The target is a DUF3024 domain-containing protein from Pseudomonadota. Its site consists of an N-terminal helix with exposed hydrophobic side chains and a neighbouring patch of arginines.

Target sequence: MKWTNWILIQVDRLLPARRITIVEADTPPQKLPRRNLVLAREDNEDWAVAFRCPCGCGKRLELLLIEEANPNWSINISKEGKPTLHPSVWLKGGCKSHFWLRNGKIIWV

Starting sequence of the 77-residue minibinder: NNNYLDEPVVFEEENLRAFIEAVEYILKENADYMTEEEREFLKRLLRKLKERRVTHRDLQRFDKVITKIRKRIEERQ

Structure prediction before any mutation:
Amino acid sequence: MKWTNWILIQVDRLLPARRITIVEADTPPQKLPRRNLVLAREDNEDWAVAFRCPCGCGKRLELLLIEEANPNWSINISKEGKPTLHPSVWLKGGCKSHFWLRNGKIIWV
Amino acid sequence: NNNYLDEPVVFEEENLRAFIEAVEYILKENADYMTEEEREFLKRLLRKLKERRVTHRDLQRFDKVITKIRKRIEERQ
């Protein structure tokens, strides 16, 4: 990870917790906010969540929430609208970022 | 080697925009937690970011400043 990206990670601690927007669809939109997540929910079923990689590489991350997917994730949204993902996100290619999302905050491994 | 610290930082365009927006947010929303010197430094840093003149030394100082601001926020809750 570049030193400049490390600084952006430290700044993230001063920024508001990430929030989530829910869209009525089975696929998150192509255009994503800079920091917040978009959850595709249809017929009370959570399909996927998408967001930009927090390392700053600009990569779109789309995590499948359905149980049939491999890998898959689960998401919990707090009363304040702050998302938590389980398990961690570990990219095997590209920037190879490894992080947890807990209560809208990125926790780097 | 201090020569490295005075070299300009090369940012990816998306990261530069993110950094600019973050500093603007901090200046707007965290003013009560910074000294006048820190506020003036952040204003200069913002200008240098927009002009792509930020050095690694600037970023080291920035890291110290935001650490102090964060701690003051945590102390007040």
């Amino acid at each position: 990870m570049k030193w400049t990206n490390w600084i952006l990670i430290q700044v993230d601690r001063l920024l508001p917790a990430r929030r989530i927007t829910i869209v009525e669809a089975d696929t998150p939109p192509q255009k994503l906010p800079r920091r917040n997540l978009v959850l595709a929910r249809e017929d009370n079923e959570d399909w996927a969540v998408a967001f930009r990689c927090p390392c700053g590489c600009g990569k779109r991350l789309e995590l499948l929430l359905i149980e049939e997917a491999n890998p898959n994730w689960s998401i919990n949204i707090s009363k304040e609208g702050k998302p938590t993902l389980h398990p961690s996100v570990w990219l095997k290619g590209g920037c190879k970022s490894h992080f947890w999302l807990r209560n809208g905050k990125i926790i780097w491994v | 080697n201090n020569n490295y610290l005075d070299e300009p930082v090369v940012f990816e365009e998306e990261n530069l925009r993110a950094f600019i927006e973050a500093v603007e947010y901090i200046l707007k929303e965290n003013a009560d937690y910074m000294t006048e010197e820190e506020r003036e430094f952040l204003k200069r840093l913002l200008r240098k970011l927009k002009e792509r003149r930020v050095t690694h030394r600037d970023l080291q100082r920035f890291d110290k400043v935001i650490t102090k601001i964060r701690k003051r926020i945590e102390e007040r809750q």

All structures and binding effects described here are predictions, and none has been measured. At the start, binder helices 1 and 3 lie against target Ile7, Leu8, Val11, Leu14 and Leu15, and helix 1 also reaches target Arg34. Each design is made from, and compared with, the best so far, called the working design.

The first design, p.Tyr4Phe, removes the hydroxyl from a binder loop residue that has no steady contact with the target. It ranks far better and becomes the working design. Phe4 makes no steady contact either, although binder Ala18 now rests against target Leu8. The contacts do not explain so large a gain.

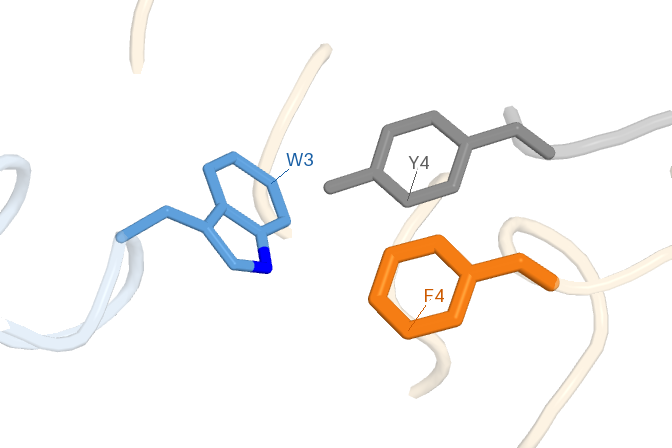
The p.Tyr4Phe mutation with target Trp3, showing the old side chain in gray, the new one in orange and the target in blue. Each close-up shows one of several predicted models, with close polar atoms joined by dashes; a bond that most other predictions lack is treated as absent in the text.

In helix 1, p.Arg17Gln/p.Phe19Met replaces an arginine close to target Arg34 and a phenylalanine lying against target Thr4, Ile7 and Leu8. The modelled interface improves, and both mutations are kept. Gln17 only grazes Arg34, and Met19 retains the Leu8 contact. Among other shifts, binder Asn15 trades its hydrogen bond to target Asn5 for one to the backbone of target Gly56. Relief of repulsion between the arginines is plausible, but neither mutation is tested alone.

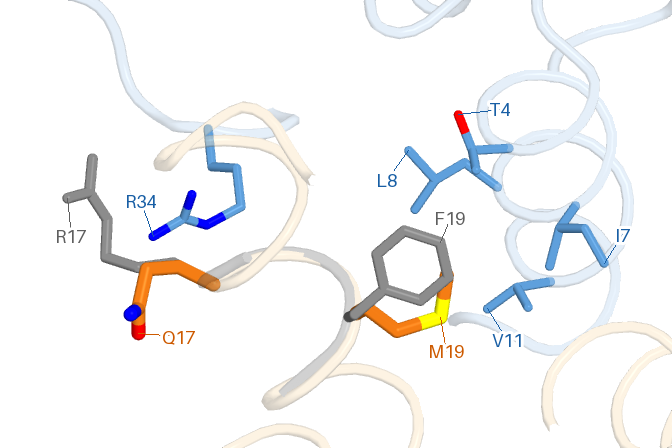
The p.Arg17Gln/p.Phe19Met pair with target Thr4, Ile7, Leu8 and Arg34.

The next design is p.Glu14Trp/p.Arg70Asp. Binder Glu14 forms a salt bridge with target Arg52, while binder Arg70 lies against target Leu14 and the like-charged Arg13. This design ranks far worse and is set aside. Trp14 contacts target Arg34, Gly56 and Gly58, Asp70 pairs with Arg13, and binder Asn15 loses its bond to Gly56. Losing the acid at position 14 may outweigh the new salt bridge, though either mutation could contribute.

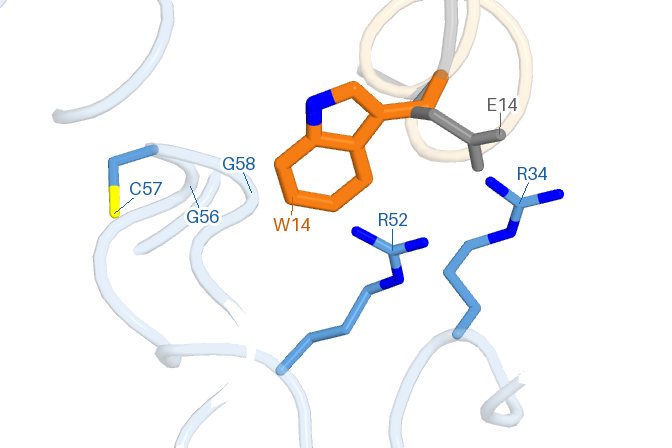
The p.Glu14Trp mutation with target Arg34, Arg52, Gly56 and Gly58.

With p.Ala18Leu, a larger side chain replaces a helix 1 alanine that scarcely reaches target Leu8 and Arg34. The design ranks better and is carried forward. Leu18 fits against target Leu8, Arg34 and Arg35, and binder Met19 gains contact with target Ile7, although binder Glu14 loses its salt bridge to target Arg52. Leucine probably fills space between the target helix and the aliphatic stems of the arginines.

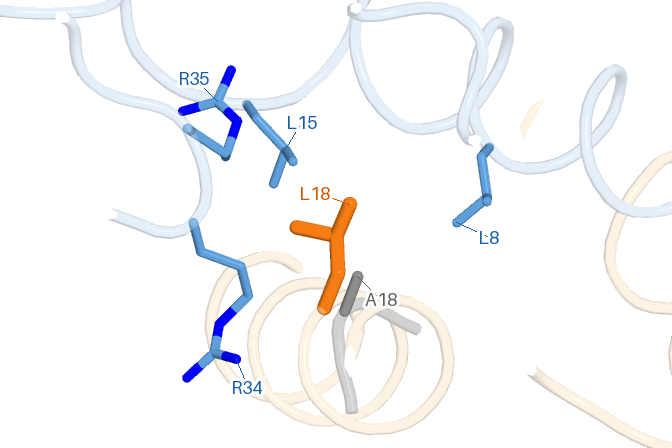
The p.Ala18Leu mutation among target Leu8, Leu15, Arg34 and Arg35.

Further along helix 1, p.Asn30Met alters a residue in marginal contact with target Leu14. The ranking is essentially unchanged, and Asn30 stays. Met30 does settle against Leu14, but binder Ile26 and Ile66 already contact that residue, so further cover may add little.

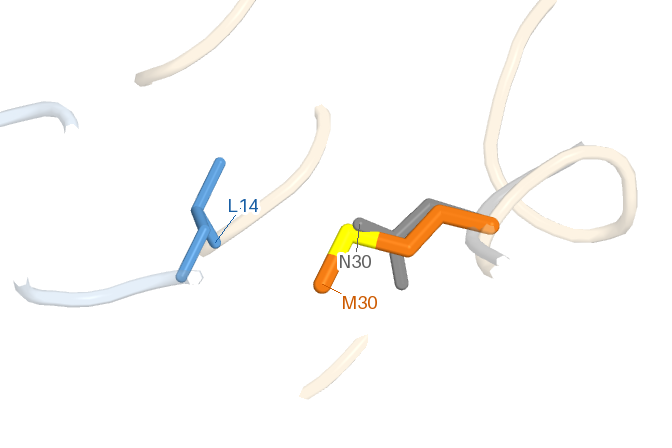
The p.Asn30Met mutation beside target Leu14.

The mutation p.Glu14Lys reverses the charge of a residue that, in the working design, forms a salt bridge with target Arg34 and leans on target Arg52. The modelled interface deteriorates sharply, so Glu14 is retained. Lys14 contacts only target Gly58. This single change suggests that the position needs a negative charge, since lysine gives up the salt bridge and is likely repelled by the arginines.

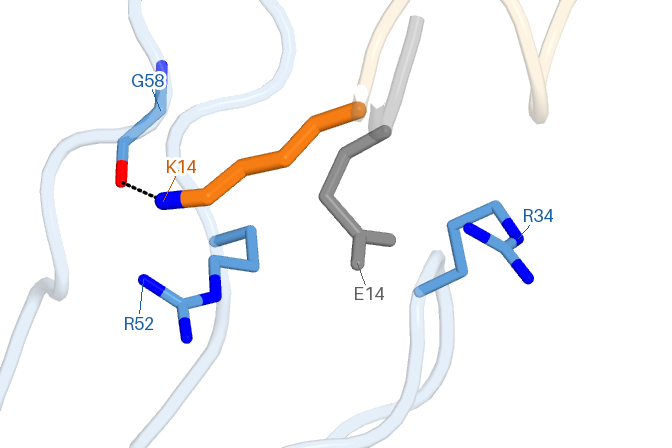
The p.Glu14Lys mutation with target Arg34, Arg52 and Gly58.

In p.Glu14Ile/p.Leu59Lys, the same glutamate becomes hydrophobic, and a helix 3 leucine touching target Trp3 becomes charged. The design ranks far worse and is dropped. It cannot be placed reliably on the target, so its contacts are unknown. Loss of the acid and a charge in place of a hydrophobic contact are both possible causes.

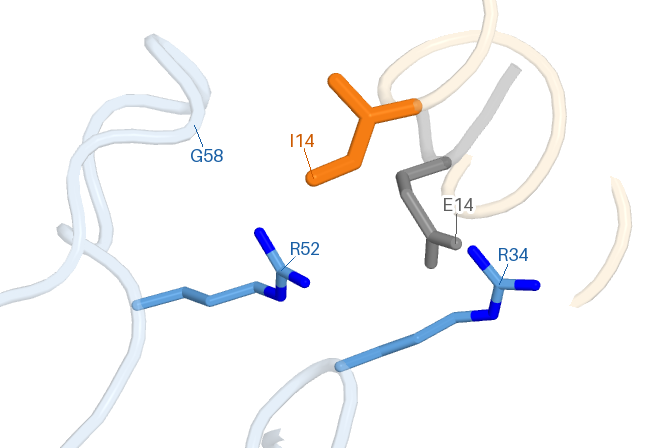
The p.Glu14Ile mutation with target Arg34, Arg52 and Gly58.

The design p.Leu18His/p.Met19Arg changes adjacent binder residues: Leu18 contacts target Leu8, Arg34 and Arg35, and Met19 contacts target Ile7 and Leu8. It ranks far worse than the working design, which stands. No dependable binding arrangement emerges. Polar or charged groups probably suit this hydrophobic stretch poorly, although the two effects cannot be separated.

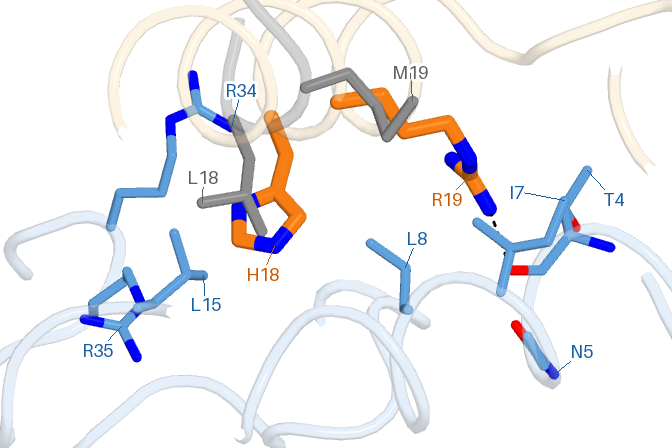
The p.Leu18His/p.Met19Arg pair with target Ile7, Leu8, Arg34 and Arg35.

In p.Glu12Gln/p.Gln17Tyr, the mutations fall on a loop glutamate that brushes target Lys2 and a glutamine now resting on target Arg34. The ranking holds about level, and neither is adopted. Gln12 lightly touches target Gly56, Cys57 and Gly58, Tyr17 keeps the Arg34 contact, and binder Asn15 packs against Gly56. Position 17 appears to accept quite different uncharged side chains.

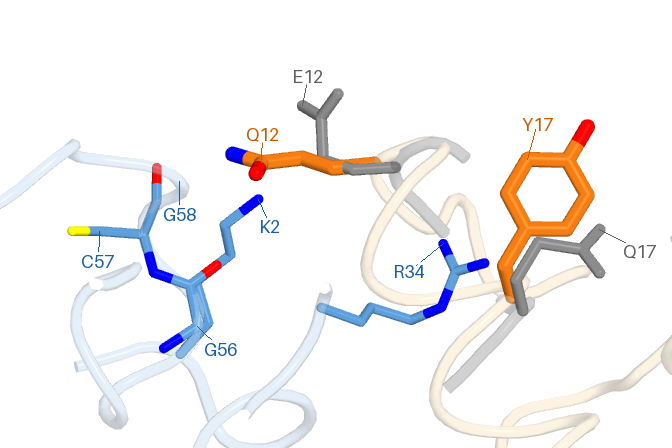
The p.Glu12Gln/p.Gln17Tyr pair with target Lys2, Arg34 and Gly56 to Gly58.

The mutation p.Leu18Gln puts a polar side chain of similar size where leucine meets target Leu8, Arg34 and Arg35. The modelled interface deteriorates greatly, and Leu18 remains. Gln18 keeps only the Arg34 contact. In helix 3, binder His56 loses its hydrogen bond to target Trp3, which binder Gln60 now touches. The comparison suggests that position 18 needs hydrophobic character as well as bulk.

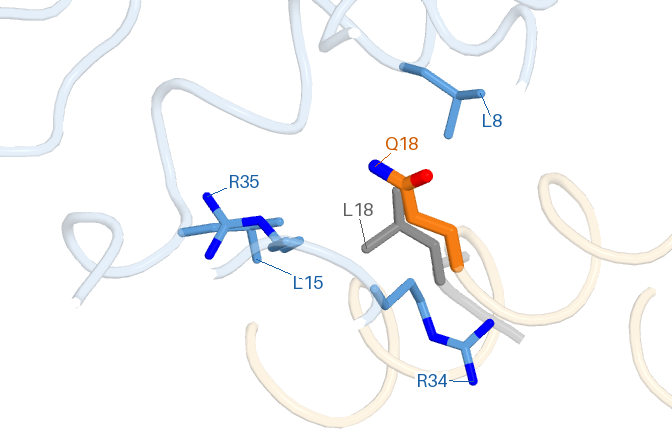
The p.Leu18Gln mutation among target Leu8, Leu15, Arg34 and Arg35.

Both contacting helices change in p.Ala22Gln/p.His56Tyr. Binder Ala22 sits against target Leu15, while binder His56 packs against target Trp3 and hydrogen bonds to it. The result ranks far worse and is not kept. Its position on the target is uncertain. Glutamine may crowd a close-fitting spot, or tyrosine may fail to reproduce the histidine's hydrogen bond.

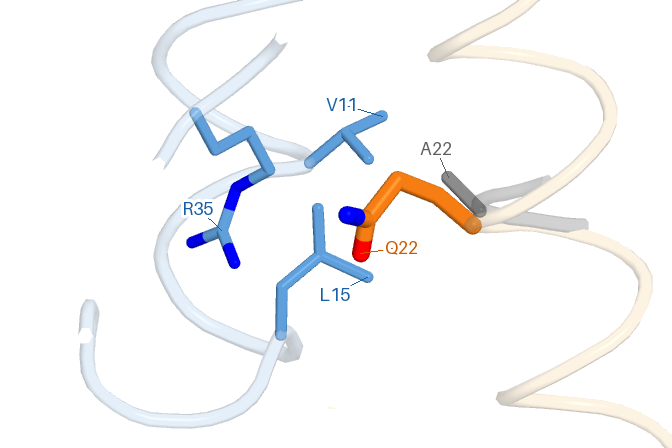
The p.Ala22Gln mutation, laid onto the earlier design's pose, with target Val11, Leu15 and Arg35.

The design p.Glu14Asp/p.Glu21Tyr alters glutamates that each form a salt bridge with target Arg34. It ranks about the same, leaving the working design in place. Asp14 pairs with target Arg52, Tyr21 lies against target Leu15, and binder Ala22 gains contact with target Val11. A shorter acid apparently serves at position 14, and new packing may offset the charge lost at position 21.

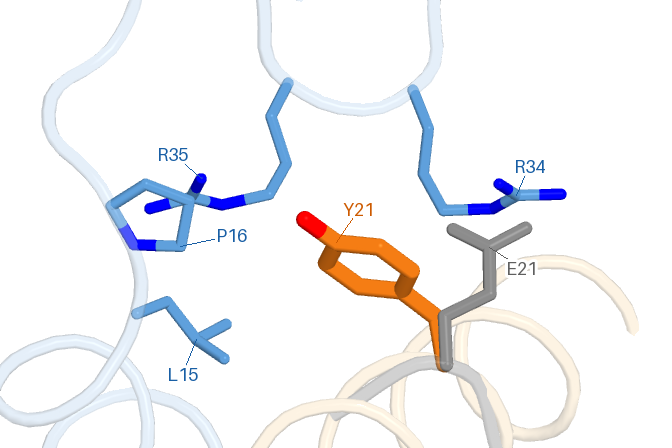
The p.Glu21Tyr mutation with target Leu15, Pro16, Arg34 and Arg35.

In p.Phe4Tyr/p.Met19Arg, tyrosine returns to a loop position that just reaches target Trp3, and arginine replaces the methionine on target Ile7 and Leu8. This combination ranks far worse and is discarded. The model gives no trustworthy placement. A charge facing hydrophobic residues is probably costly, but the first design shows that tyrosine at position 4 could also account for the decline.

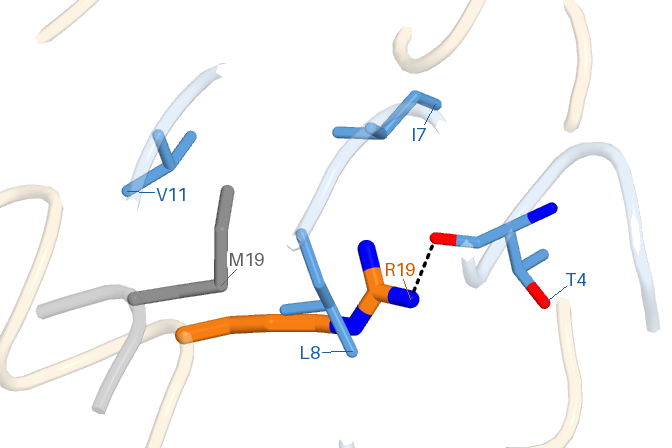
The p.Met19Arg mutation with target Thr4, Ile7, Leu8 and Val11.

The mutation p.Ile26Leu moves the branch point of a helix 1 side chain that contacts target Leu14. There is no appreciable change in rank, and Ile26 is kept. Leu26 makes the same contact, and binder Ala22 now meets target Val11. Either aliphatic shape seems adequate here.

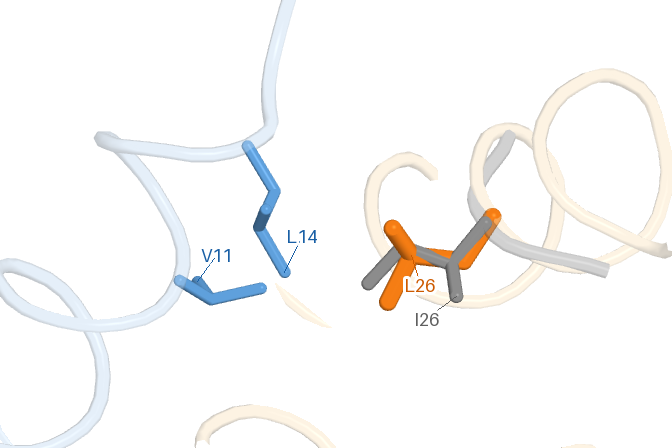
The p.Ile26Leu mutation beside target Val11 and Leu14.

With p.Glu21Trp, a large aromatic group replaces a glutamate that lies along target Arg34 and pairs with its charge. The modelled interface is about as good as before, and the mutation is not taken up. Trp21 spreads over target Leu15, Pro16 and Arg35, while binder Glu14 also loses its salt bridge to Arg34. Added packing may roughly balance the lost charge pairing.

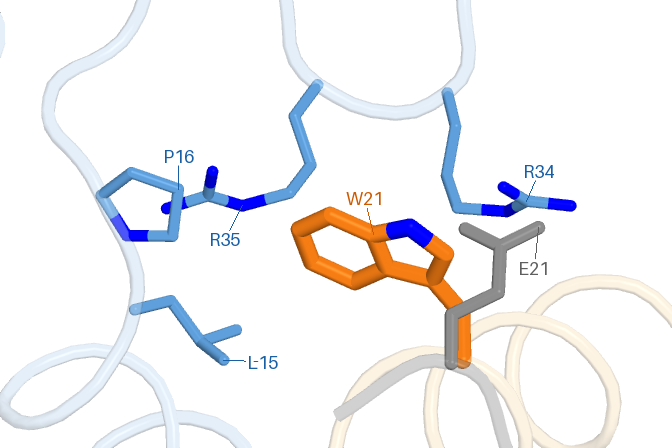
The p.Glu21Trp mutation with target Leu15, Pro16, Arg34 and Arg35.

The design p.Phe4Trp/p.Asp63Gly enlarges the loop residue that grazes target Trp3 and removes a helix 3 side chain resting on target Ile7. It ranks worse and is not retained. Trp4 packs against Trp3, but Gly63 hardly reaches Ile7, and binder Leu18 loses contact with target Leu8. Glycine may cost both packing and helix stability, although an effect of the tryptophan cannot be excluded.

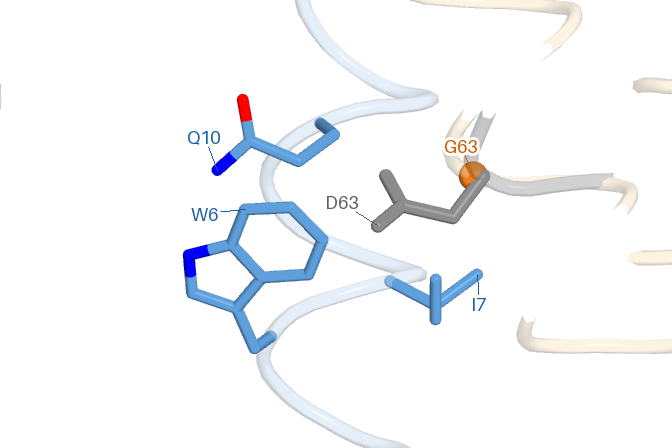
The p.Asp63Gly mutation with target Trp6, Ile7 and Gln10.

The best design overall is p.Tyr4Phe/p.Arg17Gln/p.Ala18Leu/p.Phe19Met. It ranks far better than the start, and its interface is predicted with confidence.

Final sequence: NNNFLDEPVVFEEENLQLMIEAVEYILKENADYMTEEEREFLKRLLRKLKERRVTHRDLQRFDKVITKIRKRIEERQ

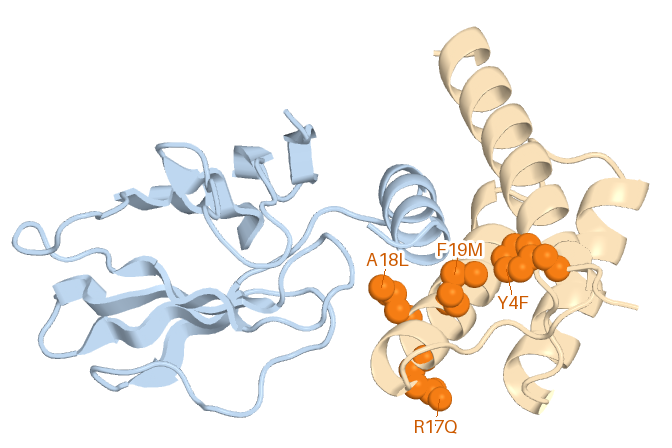
The whole final complex, with the target in pale blue, the binder in pale orange and side chains that differ from the start as orange spheres.

For this target, the predictions favor a largely hydrophobic binder face along the N-terminal helix, with an acid beside the arginines. In binder helix 1, Leu18 and Met19 cover the area around target Ile7 and Leu8, while Ala22, Tyr25 and Ile26 cover target Leu14 to Pro16. In binder helix 3, His56 and Leu59 meet target Trp3, and Phe62, Asp63, Ile66 and Ile69 follow the target helix from Ile7 to Leu14, though none of these is varied alone.

The clearest predicted preferences in the binder are for a hydrophobic leucine at position 18, an acid at 14 facing target Arg34 or Arg52 and, for reasons the contacts leave open, phenylalanine over tyrosine at 4. Position 17 accepts glutamine or tyrosine, 21 an acid or an aromatic, and 26 isoleucine or leucine. The predictions argue against a positive charge at 14 and a polar residue at 18. On the less direct evidence of paired mutations, they also disfavor hydrophobic residues at 14, arginine at 19, glutamine at 22, tyrosine at 56, lysine at 59 and glycine at 63.